# Designing a minibinder for a DUF7426 family protein

The binder covers a mostly helical surface where nonpolar side chains lie between positively charged arginines and lysines. That surface belongs to a DUF7426 family protein from Micrococcales, and the sequence used may be one domain of it.

Target: MSDTFDLPVAGRTYTIASPPARVGLAQAAAFTIAAAKRKGTPPPPYAVDRYTARYGTGQHEMDQDALGDAWEAMQDDLTLPDLKRAAAAAHIWIVTGSERAALAVLGLDLEEGGSGPKASTTTDEAPTTPPPASTSGTTSPRPASTPR

Starting binder, 74 residues in four helices: SNEEGWRAMSVKDQLTFTSNKLSIVAEFMDVKEEYAPYKSYEEIVEDYLAKVAKEFGFSEYMTRVVRNILRGMQ

Folding the sequences together gives this model.
Amino acid sequence: MSDTFDLPVAGRTYTIASPPARVGLAQAAAFTIAAAKRKGTPPPPYAVDRYTARYGTGQHEMDQDALGDAWEAMQDDLTLPDLKRAAAAAHIWIVTGSERAALAVLGLDLEEGGSGPKASTTTDEAPTTPPPASTSGTTSPRPASTPR
Amino acid sequence: SNEEGWRAMSVKDQLTFTSNKLSIVAEFMDVKEEYAPYKSYEEIVEDYLAKVAKEFGFSEYMTRVVRNILRGMQ
């Protein structure tokens, strides 16, 4: 398993980090809502709650969350369509875990004629290191938040 | 394929995919779980792809792009 995805777009390559779990779950909730809409069924309340808790307040945007630290450089380097395409690849990588699927979103495929699932990295590699606040819920340095 | 292939794709196909990528991928995640006991992965991909390519009117090129996305999700 890889903590990062090297995202090639417009002749550049950006390193996208696996987001904090809260972000990844909110991204997955967006996918769950979209699937329900396609089926003509009500989206599950838990997905609506999770999605709106992150994205319903206007404080966060899905594309910026998906691209993380690369967002600032990418918005200056890329045209808007290329930025949108890169964000789409990042969304898919975050939710599916597949680099191959994300590369296909970018118009890149490693091998067209086969099943080609080689991008999977399910090995027991060293633990991933998302942003410093990813484990045990330490999200900000608040003195009052540490009664333990 | 490469980045020039994406840029040569019609604006209509690019917009259609961008607008529907979440729902296509998310729906496929459910479909592959539902049919995994009954069909090979390739059969699941091709059956679902035929449905969405017709629904959205994807060109042959965009159908190939989507196929590669779905195959990558195995």

Every structure and binding effect described here is computed, not measured. Each mutant carries one change to the binder and is compared with the incumbent, the best design so far.

## I69L

The binder's I69, in helix 4, packs against target A104 and V105. How would I69L alter the interaction?

Prediction: It would weaken it. The binder shifts, and leucine keeps V105 but trades A104 for I92 and A101. Isoleucine's shape probably fits this patch better.

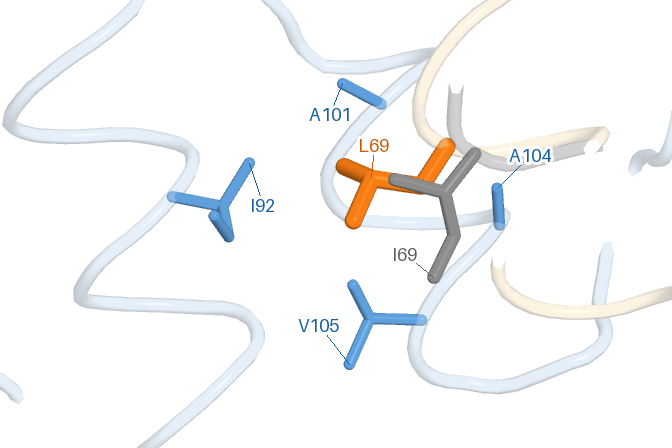
I69L near I92, A101, A104 and V105, with the old side chain gray, the new one orange and target residues blue. These views use one predicted model apiece and draw its polar contacts as dashes; the text follows the consensus of the predictions, so the two can differ.

## A26V

In helix 2, the binder's A26 rests on target F31. Would you expect A26V to give a stronger or weaker binder?

Prediction: Much weaker. No reliable bound arrangement emerges. Valine may be too bulky where the helix lies so close to the target.

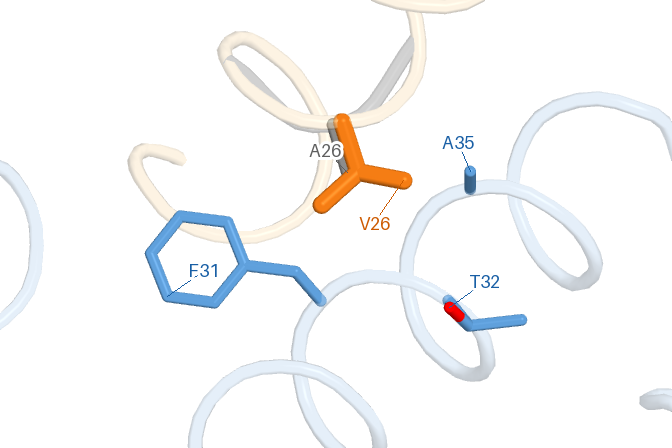
A26V laid onto the earlier pose, with target F31, T32 and A35.

## E27K

The binder's E27, in helix 2, packs against target R38 and forms a salt bridge with it. Does E27K raise, lower or preserve binding?

Prediction: It lowers it sharply. The binder cannot be placed with confidence, probably because lysine turns attraction to R38 into repulsion.

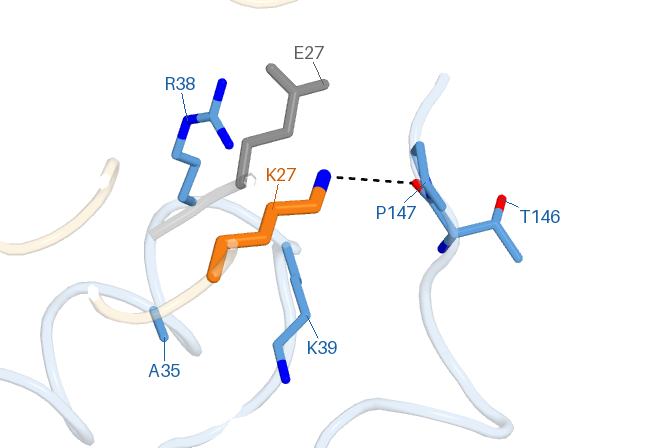
E27K with target A35, R38 and K39.

## Y48N

The binder's Y48, in helix 3, only grazes target R38. Will the target be bound less tightly after Y48N?

Prediction: Yes, far less tightly. No convincing complex forms. So light a contact hardly explains this; the ring may instead support the binder's own fold.

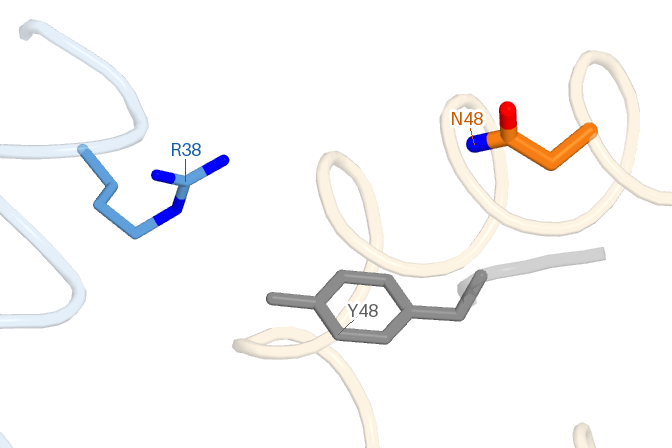
Y48N laid onto the earlier pose, with target R38.

## Q74W

The binder's last residue, Q74, has no lasting contact with the target. What would Q74W do to the interaction?

Prediction: It would weaken it. The binder moves, but tryptophan finds no regular partner either, so the contacts leave the loss unexplained.

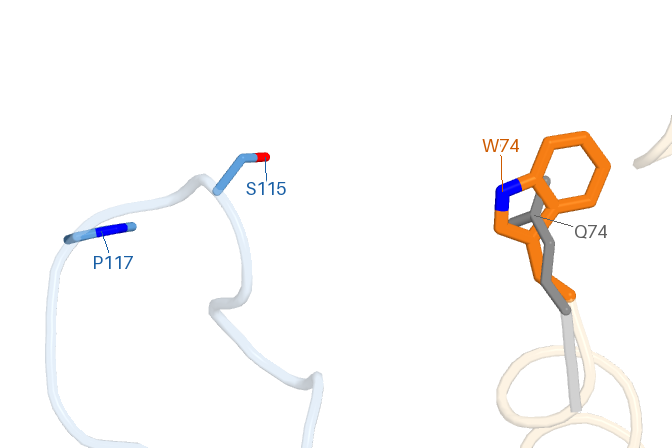
Q74W with target S115 and P117.

## E3A

In helix 1, the binder's E3 touches target A10 and forms a salt bridge with R85, but sits near the like-charged D82. Is the E3A mutant a stronger or weaker binder?

Prediction: Neither; it is comparable, and the incumbent stays. The binder shifts and alanine makes no steady contact. Losing an attraction and a repulsion together may roughly cancel out.

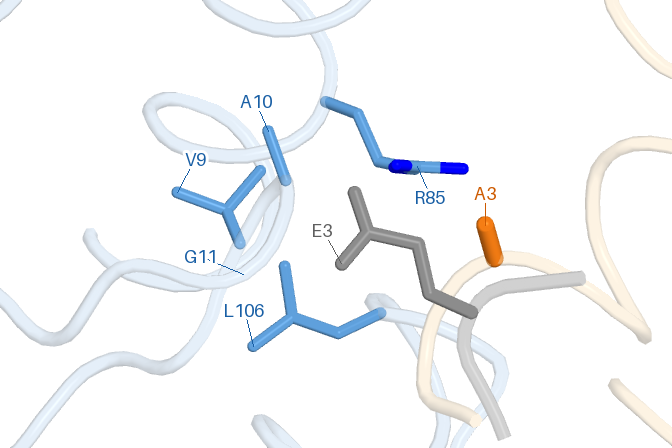
E3A with target A10, R85 and L106.

## R7W

The binder's R7, in helix 1, brushes target D82. Is binding raised, lowered or preserved by R7W?

Prediction: Lowered. The binder repositions, and tryptophan lies against E125 in the target's probably flexible tail. That seems a poor substitute for a positive charge near D82.

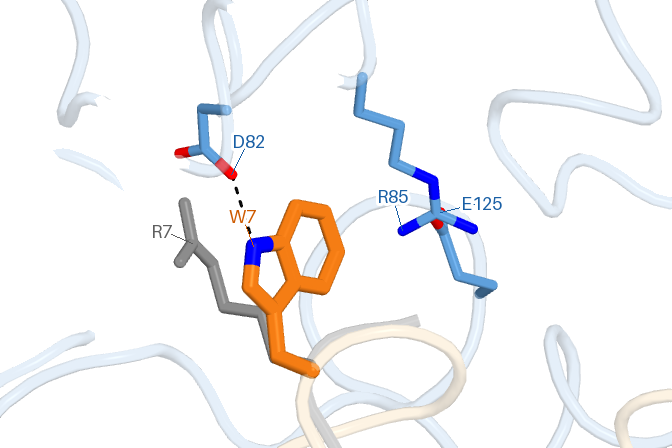
R7W with target D82, R85 and E125, the old binder laid onto the new pose.

## E55Q

From helix 3, the binder's E55 forms a salt bridge with target R38. Will E55Q make the binder hold less tightly?

Prediction: Yes, less tightly. The pose changes, and glutamine hydrogen-bonds to R38. Since the two side chains are similar in size, the missing charge is the likely cause.

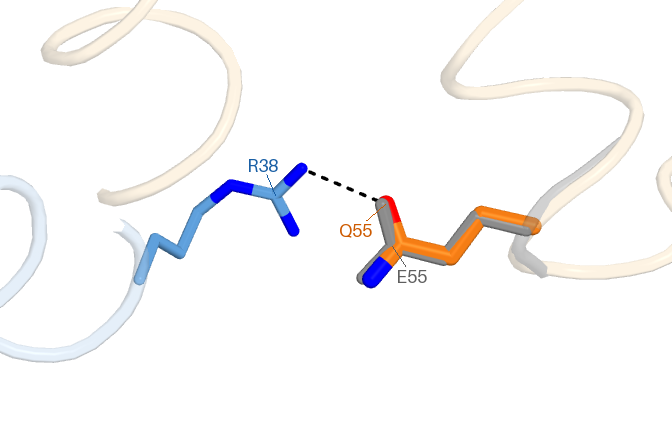
E55Q with target R38, the old binder laid onto the new pose.

## L22Q

The binder's L22, in helix 2, packs against target F31. How would L22Q affect the interaction?

Prediction: It would strengthen it, and this mutant becomes the incumbent. Glutamine still lies against F31 as the binder shifts. That contact does not explain the gain, though a polar tip may suit a partly exposed site.

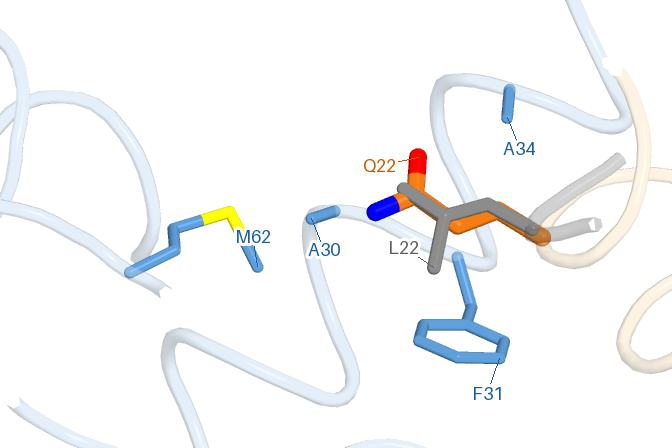
L22Q with target A30, F31, A34 and M62.

## R71Y

In helix 4, the binder's R71 lightly touches target R100 and S115. With R71Y, would you call the binder stronger or weaker?

Prediction: Neither; it is about the same, so the change is not kept. The pose moves and tyrosine has no persistent contact, suggesting that this position contributes little.

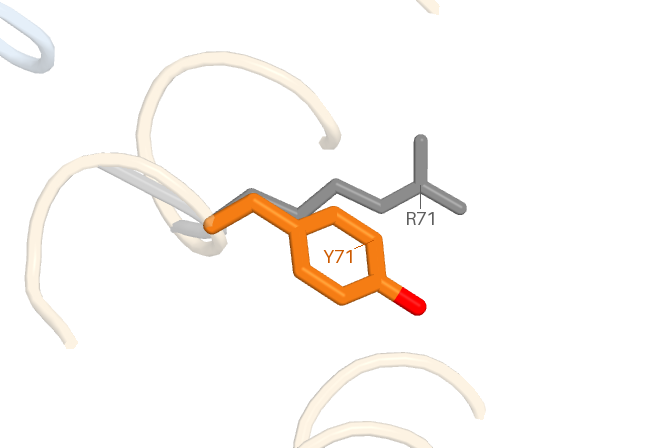
R71Y, with the old binder laid onto the new pose and no target residue close enough to draw.

## S23D

The binder's S23, in helix 2, nestles against target A34 and R38. Does S23D raise, lower or preserve binding?

Prediction: It lowers it greatly. The binder shifts, and aspartate loses A34 while touching R38 without a salt bridge. The spot may be too cramped for a larger, charged group.

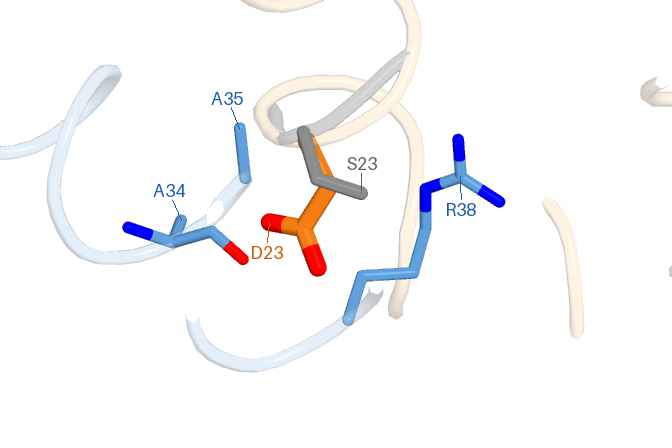
S23D with target A34, A35 and R38, the old binder laid onto the new pose.

## R7V

In the current incumbent, the binder's R7 forms a salt bridge with target D82. Will the target be held less tightly after R7V?

Prediction: Yes, much less tightly. No dependable pose is found. Like tryptophan, valine removes the charge facing D82, which probably contributes to both losses.

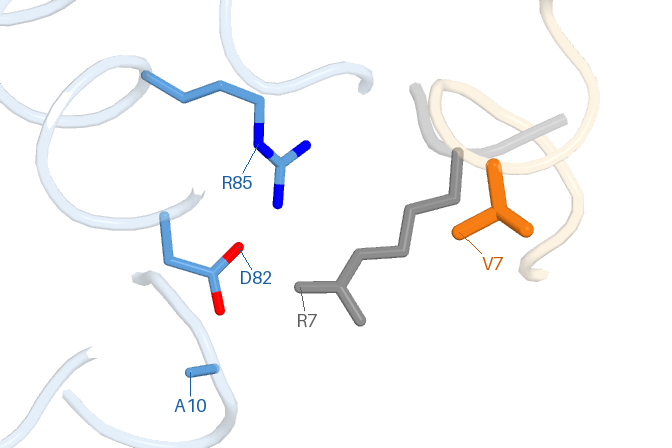
R7V with target A10, D82 and R85.

## E3P

The binder's E3 has no steady target partner in this incumbent. How would E3P alter the interaction?

Prediction: It would weaken it. The binder moves, and proline also lacks a partner. The contacts offer no explanation, but since alanine was tolerated earlier, proline's backbone constraint may be responsible.

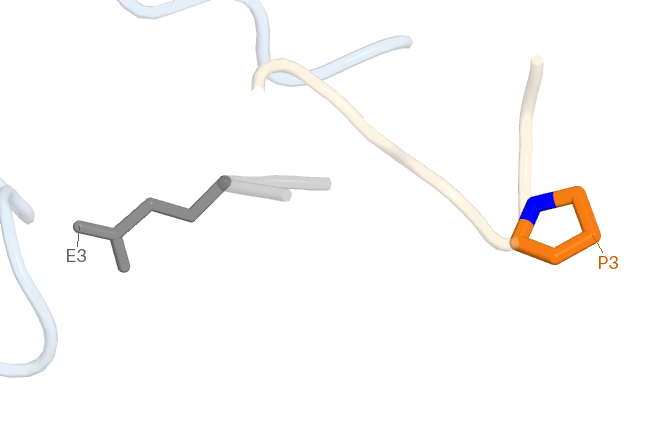
E3P, with the old binder laid onto the new pose and no target residue within drawing range.

## I69Y

The binder's I69 still sits against target A104 and V105. Would I69Y make a stronger or weaker binder?

Prediction: Far weaker. The complex has no trustworthy arrangement. Taken with I69L, this suggests a site selective for shape, with too little room for a ring.

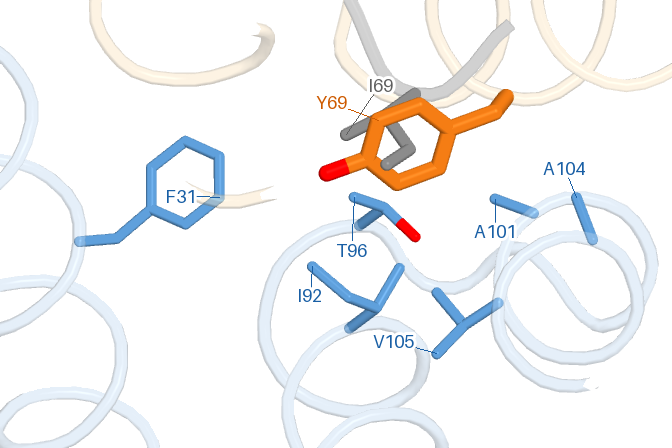
I69Y with target I92, A101, A104 and V105.

## G72K

The binder's G72, in helix 4, makes a backbone hydrogen bond with target S98. Is binding raised, lowered or preserved by G72K?

Prediction: Lowered severely. The binder finds no well-defined position. Lysine may obstruct the close approach that glycine allows, and it brings positive charge near target R100.

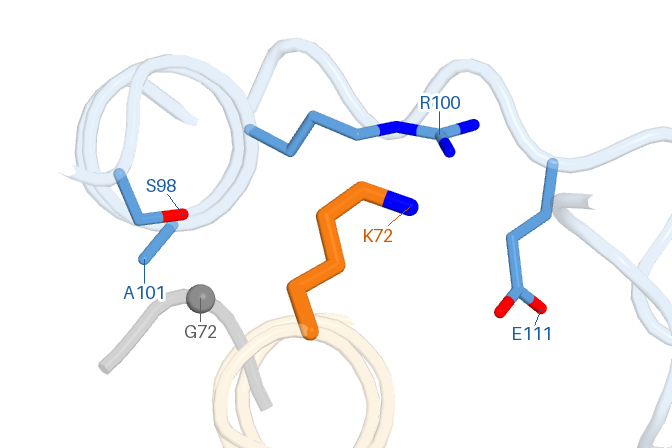
G72K with target S98, R100, A101 and E111.

## N2D

The binder's N2, in the loop before helix 1, makes no sustained target contact in the incumbent. Will N2D loosen the hold on the target?

Prediction: No, the hold is much tighter, and this mutant becomes the incumbent. Aspartate itself only skims target G107, but the binder resettles. Its W6 and V11 now pack on target P81, and W6 hydrogen-bonds to D82. Meanwhile, binder F17, K21 and Q22 lose their packing on target V105, A88 and F31, respectively. The benefit is probably indirect, perhaps because aspartate stabilizes the start of helix 1.

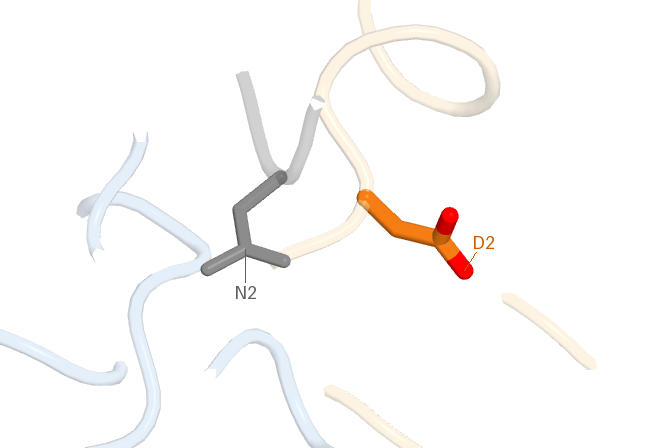
N2D, with the old binder laid onto the new pose and no target residue near enough to show.

## M29L

In helix 2, the binder's M29 packs against target V95. What would M29L do to the interaction?

Prediction: It likely wouldn't alter it, and the incumbent stays. Leucine only brushes V95 and T96, so close packing here may be dispensable.

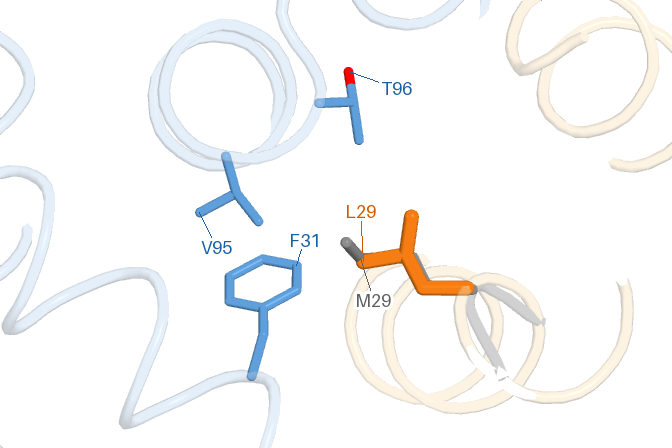
M29L with target F31, V95 and T96.

## The resulting design

The best design carries L22Q and N2D. It is predicted to bind far better than the starting binder, with a confidently modelled interface.

Final binder: SDEEGWRAMSVKDQLTFTSNKQSIVAEFMDVKEEYAPYKSYEEIVEDYLAKVAKEFGFSEYMTRVVRNILRGMQ

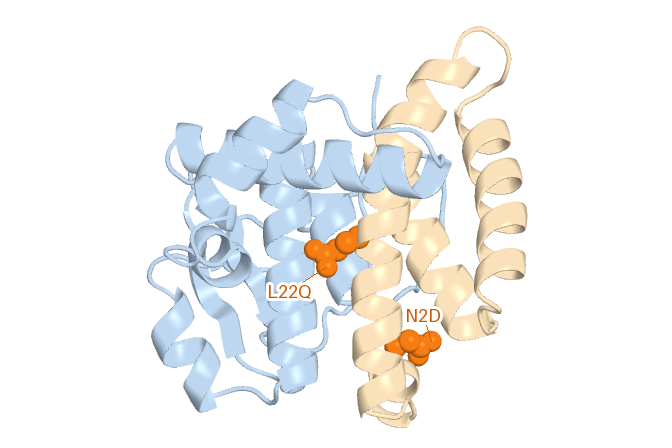
The final complex, with the target pale blue, the binder pale orange and the side chains that differ from the start as orange spheres.

## What this target wants

The predictions favor acidic binder residues facing target R38, supplied by E27 and E55, and a positive charge at binder position 7, facing target D82. Binder D30 also pairs with target K39, though this is untested.

They favor small residues where the binder comes close: S23 by target R38, A26 against F31, A34 and A35, and G72 beside S98. Isoleucine is preferred at binder position 69, against target A104 and V105. Binder V25 covers target F31 and I92, while W6, V11, Q14 and L15 gather around target P81, although none of these is varied.

In the binder, glutamine at 22, which ends up against target A88, and aspartate at 2 are favored, probably through their effect on the overall fit. Positions 29 and 71 tolerate the changes tried.

The predictions argue against removing the charges at binder positions 7, 27 and 55, enlarging the close-fitting residues, replacing Y48 with asparagine, or introducing proline at 3 or tryptophan at 74.